Antibody variants against a Knr4/Smi1-like protein

The target is a Knr4/Smi1-like domain-containing protein from Flavobacterium: MTKDLVNLTVKYSFPKRDLKSSIEIADIESYSNLKLPEDYVYYLENYFGFDQFIGVEFIKLWSLEEIIEANESYNIVNELQQTIGIGSNGSGEFIGIEFDENENIKIILSPFIDLDSKYNIEIGSSFTDFLIRLDNGVDWF

The starting binder is an antibody Fv: VH: QVQLVQSGAEVKKPGASVKVSCKASGYPFISRGVHWVRQAPGQGLEWMGYISSRRGLTKYNEKFKGKATMTSDTSASTAYMELSSLRSDDTAVYYCARETPEGLGMAYWGQGTTVTVSS VL: DIVMTQSPSTLSASVGDRVTITCKASQSILRQVAWYQQKPGKAPKLLISDTSKLESGVPSRFSGSGSGTEFTLTISSLQPDDFATYFCQQNQHPPATFGQGTKLEIK

This is the structural model for those sequences.
Amino acid sequence: MTKDLVNLTVKYSFPKRDLKSSIEIADIESYSNLKLPEDYVYYLENYFGFDQFIGVEFIKLWSLEEIIEANESYNIVNELQQTIGIGSNGSGEFIGIEFDENENIKIILSPFIDLDSKYNIEIGSSFTDFLIRLDNGVDWF
Amino acid sequence: QVQLVQSGAEVKKPGASVKVSCKASGYPFISRGVHWVRQAPGQGLEWMGYISSRRGLTKYNEKFKGKATMTSDTSASTAYMELSSLRSDDTAVYYCARETPEGLGMAYWGQGTTVTVSS
Amino acid sequence: DIVMTQSPSTLSASVGDRVTITCKASQSILRQVAWYQQKPGKAPKLLISDTSKLESGVPSRFSGSGSGTEFTLTISSLQPDDFATYFCQQNQHPPATFGQGTKLEIK
């Protein structure tokens, strides 16, 4: 969690979590066999989802309680290598975290209709960077 | 207010081709993909494929590769589907459609274009 | 491809009846099943997405449920406007596939 991430969650009034979830970060990491980045974990632990425009793009970010069910529903973890879905753009595409062999990450946008990593578009080098790009008015393409 | 308006019915002979249009309104056309679905007379629905100009992506159901060609014209907010080498079993109603915002089903449909291929 | 098999193919029922249409998948899927209503000469209309999510403007007498290989559409109290053909669709595993349809005839 960076100062930039905290500032953005305040600026956009991210819905604060007031009770602990029965779902823990470890449950998601066990489900996906991936180690979630610390800034994204900060979001999951402190906020109860998010769905509004940032800049020119709409995003929906799933809450801690929704991650496993959503990934199962869209079959993201099962069909893509080292990728977990974290939300959608409200236009038929999911937002995800893609990991490489060295566990470096990028935030990606990819179609729900055709789960294939060749369609992945990088939209951030980190969860925080993804939000900063949107805050600066950068669109998806 | 999302609307998909398709071109009119076509009657063709075997071996010809046909190009069906789907004009979109009520949303930024380039920001969304268009699906194509066919329905043969008295039959169910078949997904044919998807086109997104914004992504430069065209995905075909394997069954229709080589038969269907999907294109779009962003300046006209219009998607196209061309069927080549028509046969009588290509006789069907062809729909264009758009998904729900969450990609969970086809919420917006064109009125359908009947293509009849007579021997 | 996942084959979606609907039953029954044709269903006759009276106004006020509770009816259930079943869709069986050829392999397990989780929840990406949609249900459509189609009236003669019209495009399909989305009723339910994601197994049980009722679409905006669809009457509450429509509901969906299921998991794994078996999914159902239920109409709790059949109305005259419900005469139509109903299709399920899976979108869990590409390509998306539809059931063959169930024609609902109201007596």

The site centers on two target loops, Asn89 to Gly92 and Phe112 to Asp114, and the adjoining strands. It also takes in a helical stretch from Glu69 to Tyr74, along with Lys60, Tyr119, Ile121 and the terminal Phe141.

All structures and changes in binding described here are computed, not measured. Antibody residues are marked VH or VL and numbered sequentially along each chain; unmarked residues belong to the target. Each mutant is made from and compared with the reference, the best design so far.

The first mutant is VH Glu102Asp/VL Leu30Ile. The starting antibody cannot be placed reliably on the target, so the old residues have no assignable contacts. Predicted binding is greatly improved, and this mutant becomes the reference. The backbone of VH Asp102, in CDR-H3, hydrogen-bonds to Tyr74, while VL Ile30, in CDR-L1, rests against Glu72. Either mutation, or both, could be responsible.

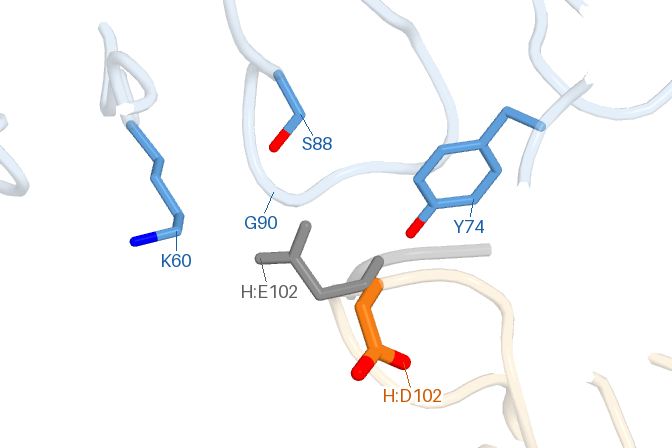
VH Glu102Asp is shown with the old side chain gray, the new one orange, and target residues Lys60, Tyr74, Ser88 and Gly90 blue. Only one of the repeated predictions is pictured each time, with dashes for its possible hydrogen bonds; the text follows the consensus of the predictions, so the two can differ.

VL Gln32Phe replaces a CDR-L1 amide that hydrogen-bonds to both the backbone and the side chain of Ser73. The mutation is expected to reduce affinity sharply. No dependable complex emerges, plausibly because a phenyl ring adds bulk and can make neither bond.

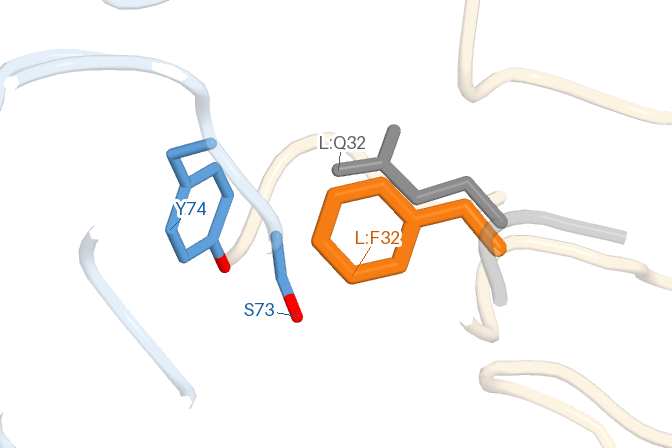
VL Gln32Phe is shown beside Ser73 and Tyr74.

In CDR-L3, VL Gln92Ser shortens a side chain that hydrogen-bonds to the Ser73 backbone. Predicted binding is reduced. The serine only grazes Ser73 and Tyr74, and VH Asp102 loses its bond to Tyr74. Although polar, serine is probably too short to stand in for glutamine.

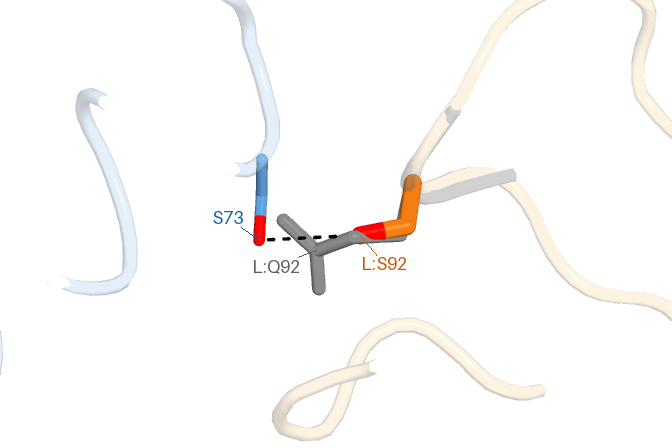
VL Gln92Ser is shown near Ser73, with the old binder laid onto the new pose.

VH Arg54Tyr alters a CDR-H2 residue that lies against Phe141. Predicted binding is greatly reduced, and the antibody's placement becomes uncertain. A rigid ring may fit poorly where the flexible, positive arginine lies near acidic target residues.

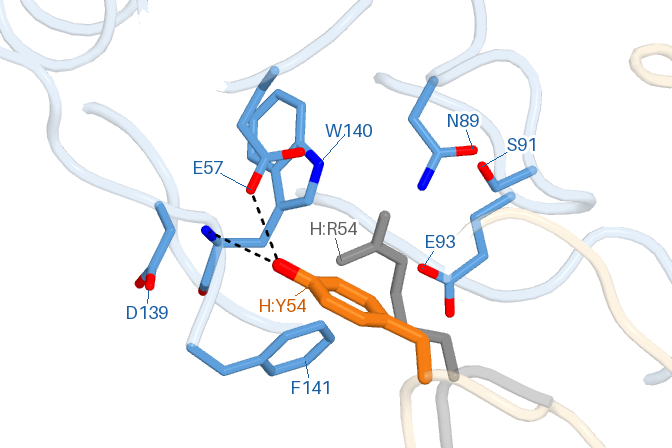
VH Arg54Tyr is shown with target residues including Glu57, Glu93, Trp140 and Phe141.

VH Asp102Ile puts a branched hydrocarbon on the residue whose backbone bonds to Tyr74. A large reduction in affinity is expected, and the model settles on no clear binding mode. Isoleucine has the same backbone groups, so the side chain's shape or polarity appears to matter too.

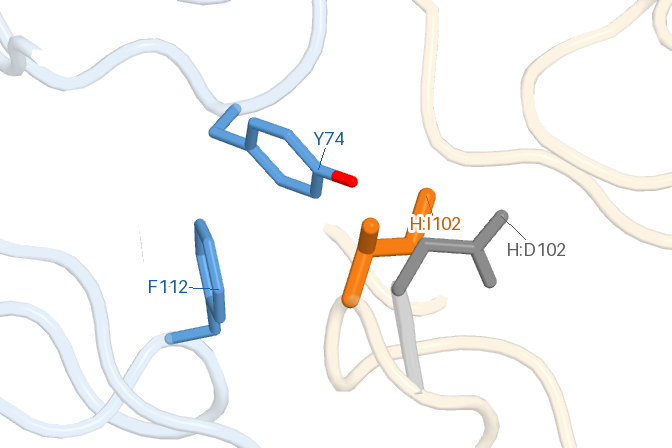
VH Asp102Ile is shown with Tyr74 and Phe112.

VH Tyr50Thr removes a CDR-H2 ring that contacts Ile113. Predicted binding is reduced. Threonine scarcely reaches Ile113, and contacts rearrange elsewhere: VH Leu57 now meets Ile113, while VH Leu104 leaves Tyr74. The larger ring probably covers the nonpolar Ile113 more effectively.

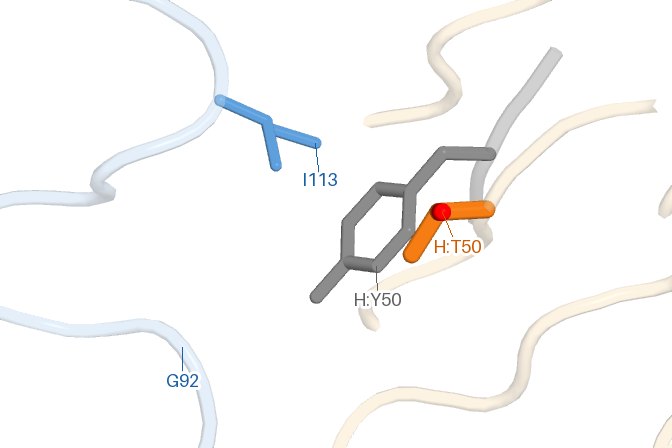
VH Tyr50Thr is shown near Gly92 and Ile113.

VH Arg55Phe replaces a CDR-H2 arginine that forms a salt bridge with Glu93, hydrogen-bonds to the Tyr119 backbone and touches Pro111, Ile121 and Phe141. The mutation is expected to enhance affinity and joins the reference. The pose shifts, with the ring seated against Glu93, Pro111, Tyr119 and Ile121, and Phe141 meeting CDR-H1. Burying an aromatic ring in this largely nonpolar patch seems to outweigh the lost polar bonds, which must compete with water.

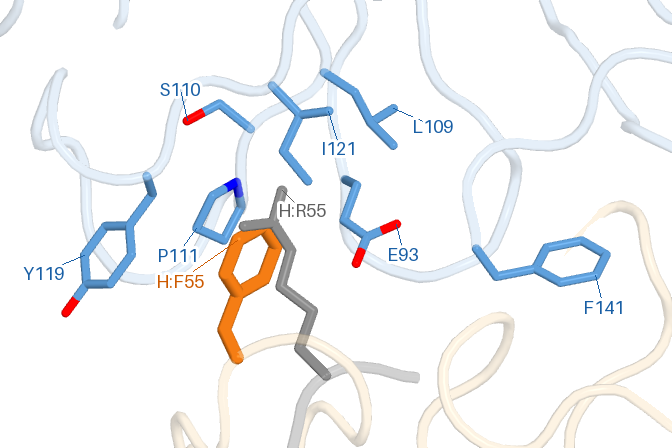
VH Arg55Phe is shown amid target residues including Glu93, Pro111, Tyr119 and Ile121.

VH Gly103Asn adds a side chain where CDR-H3 makes a backbone-to-backbone hydrogen bond with Gly90. Predicted binding is improved, and the mutation is carried forward. The asparagine lies against Phe112, and the pose shifts again: Phe141 trades CDR-H1 for VH Arg54 and VH Phe55, and VH Lys59 meets Asp114. The gain may come from the added packing, the repositioning or both.

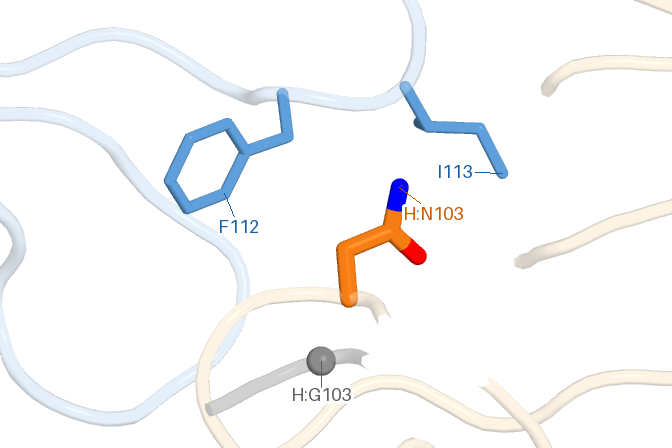
VH Gly103Asn is shown with Phe112 and Ile113, the old binder overlaid on the new pose.

VH Leu57Ile moves the branch point of a CDR-H2 side chain that touches Pro111 and Tyr119. Affinity is expected to fall. Isoleucine keeps both contacts and adds Asp114, but VH Lys59 no longer packs against Asp114, and VH Ser31 loses its backbone bond to Ser91. With other contacts gained, the cause is unclear.

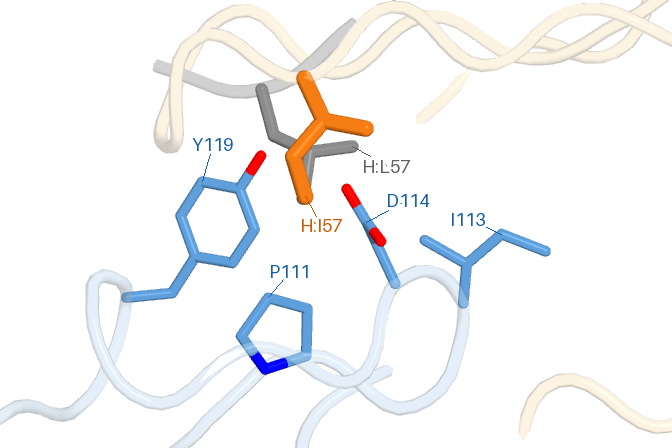
VH Leu57Ile is shown with Pro111, Ile113, Asp114 and Tyr119.

In CDR-H1, VH Arg32Tyr changes a residue that touches and hydrogen-bonds to Ser91. Predicted binding is improved, making this mutant the reference. Tyrosine stays against Ser91 and bonds to the Gly90 backbone. Elsewhere, VH Lys59 gains contact with Ile113, and VL Gln92 bonds to the Glu72 backbone. A rigid ring tipped with a hydroxyl may suit this small-residue loop better than a mobile, charged chain.

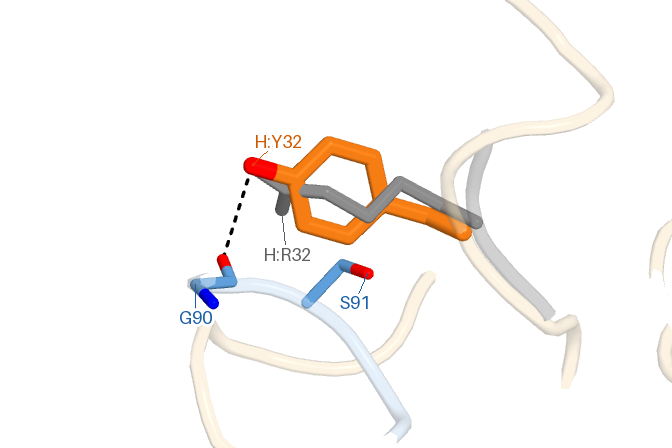
VH Arg32Tyr is shown beside Gly90 and Ser91.

VH Lys59Glu reverses the charge of a CDR-H2 residue that runs along Ile113 and Asp114 and forms a salt bridge with the latter. Predicted binding is strongly reduced. Glutamate makes only marginal contact with either, and VH Phe55 loses part of its packing. Replacing attraction to Asp114 with repulsion is the likely cause.

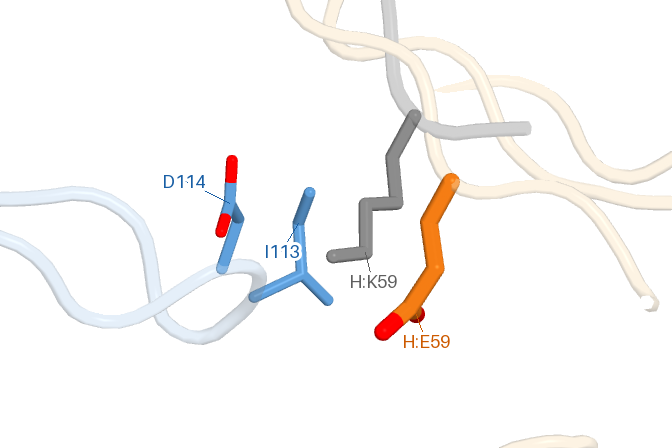
VH Lys59Glu is shown with Ile113 and Asp114.

VH Leu104Phe enlarges a CDR-H3 residue resting on Tyr74. This is expected to reduce affinity greatly. The ring still meets Tyr74, but hydrogen bonds from VH Asn103 to Ser91 and from VL Gln92 to Glu72 disappear. The extra bulk may push neighboring groups out of alignment.

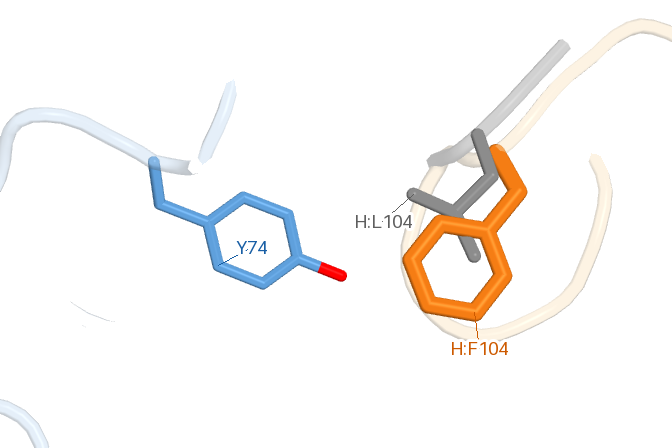
VH Leu104Phe is shown next to Tyr74.

VH Lys59Ile/VL Arg31Asn removes two positive charges, the lysine paired with Asp114 and a CDR-L1 arginine that pairs with Glu69 and touches Ser73. Predicted binding is greatly reduced. Isoleucine retains contact with Ile113 and Asp114, and asparagine hydrogen-bonds to Ser73, but both salt bridges are gone. Neutral contacts apparently do not replace them, though the loss cannot be apportioned between the mutations.

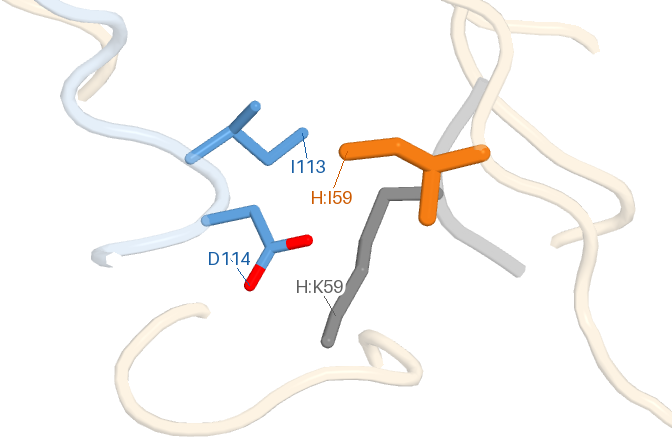
VH Lys59Ile is shown beside Ile113 and Asp114.

VH Asp102Ser changes a residue that, in the current reference, forms a salt bridge with Lys60, hydrogen-bonds to Ser88 and bonds through its backbone to Tyr74 and Ser91. Expected affinity drops steeply. Serine preserves these hydrogen bonds and touches Phe112, but the salt bridge is lost, as is the bond from VH Asn103 to Ser91. Together with the isoleucine mutant, this suggests a need for negative charge opposite Lys60.

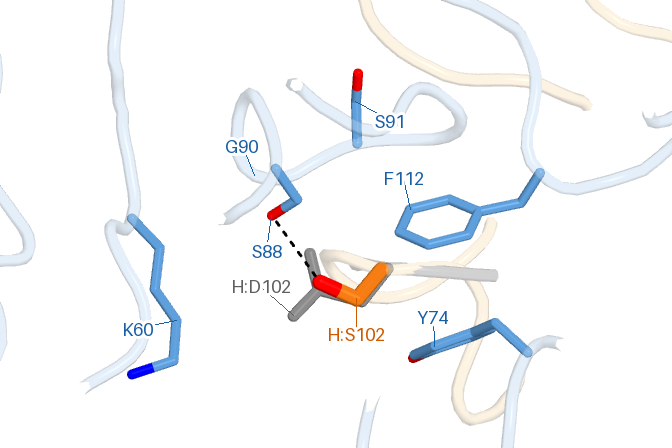
VH Asp102Ser is shown with target residues including Lys60, Tyr74, Ser88 and Ser91.

VH Glu99Ile/VL Gln92Leu makes two polar side chains aliphatic. The CDR-H3 glutamate hydrogen-bonds to the Gly92 backbone; the glutamine bonds to the Glu72 backbone, touches Ser73 and uses its own backbone to bond to Asn75. Predicted binding is severely reduced, leaving no trustworthy arrangement to inspect. Depriving target backbone groups of their partners is a plausible cause, and either mutation could dominate.

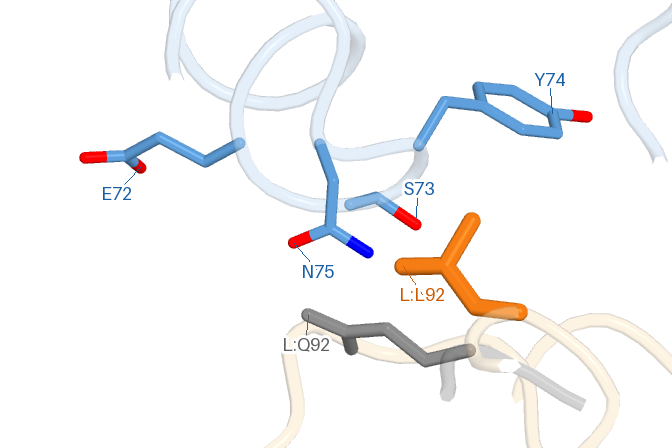
VL Gln92Leu is shown with Glu72, Ser73, Tyr74 and Asn75, the mutant laid onto the reference pose.

VL Arg31Met substitutes a long, neutral chain for the arginine that contacts Ser73 and forms a salt bridge with Glu69. The mutation is expected to reduce affinity greatly. Methionine touches only Glu69, and some VH contacts are also lost. Length without charge appears insufficient, consistent with the double mutant that carries asparagine here.

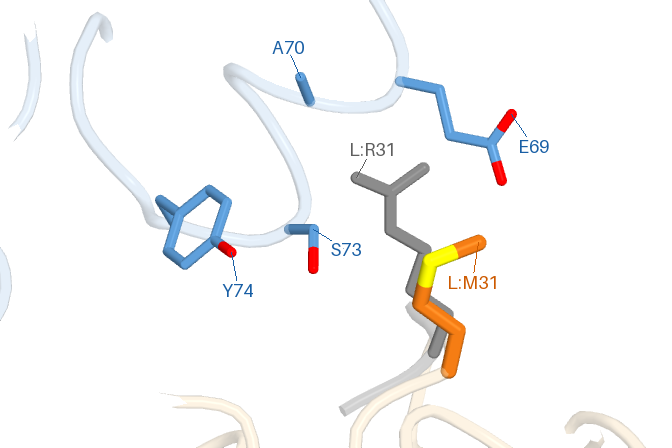
VL Arg31Met is shown with Glu69, Ala70, Ser73 and Tyr74.

The best design of the series combines VH Arg32Tyr/Arg55Phe/Glu102Asp/Gly103Asn with VL Leu30Ile. Its interface is modelled with confidence, and its predicted binding is greatly improved over the start. Its sequence is: VH: QVQLVQSGAEVKKPGASVKVSCKASGYPFISYGVHWVRQAPGQGLEWMGYISSRFGLTKYNEKFKGKATMTSDTSASTAYMELSSLRSDDTAVYYCARETPDNLGMAYWGQGTTVTVSS VL: DIVMTQSPSTLSASVGDRVTITCKASQSIIRQVAWYQQKPGKAPKLLISDTSKLESGVPSRFSGSGSGTEFTLTISSLQPDDFATYFCQQNQHPPATFGQGTKLEIK

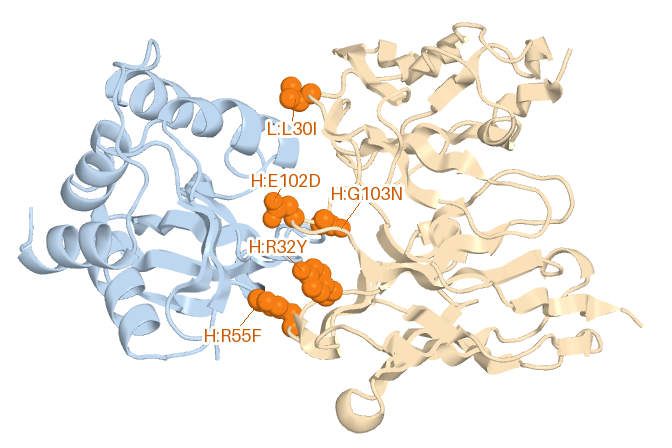
The final complex is shown with the target pale blue, the binder pale orange and side chains that differ from the start as orange spheres.

Against this target, the predictions favor complementary charges at VH Lys59 opposite Asp114, VH Asp102 opposite Lys60 and VL Arg31 opposite Glu69, with VH Arg54 retained beside Glu93 and Phe141. They favor aromatic rings in particular places: VH Phe55 on the patch formed by Pro111, Tyr119 and Ile121, VH Tyr50 on Ile113, and VH Tyr32 against Gly90 and Ser91. VH Asn103 is preferred to glycine beside Phe112. Along the target helix, VL Gln32 and VL Gln92 supply amides with enough reach to bond to the backbone, and VH Leu104 provides a moderately sized contact for Tyr74. VL Ile30 and VH Glu99 also lie in the interface, but neither is varied alone.

The predictions disfavor neutralizing or reversing the paired charges, shortening VH Tyr50 or VL Gln92, moving the branch of VH Leu57, and putting the tested aromatic rings in place of VH Arg54, VH Leu104 or VL Gln32. Trading a salt bridge for nonpolar packing is favored only at VH position 55, where the target offers a broad hydrophobic surface in return.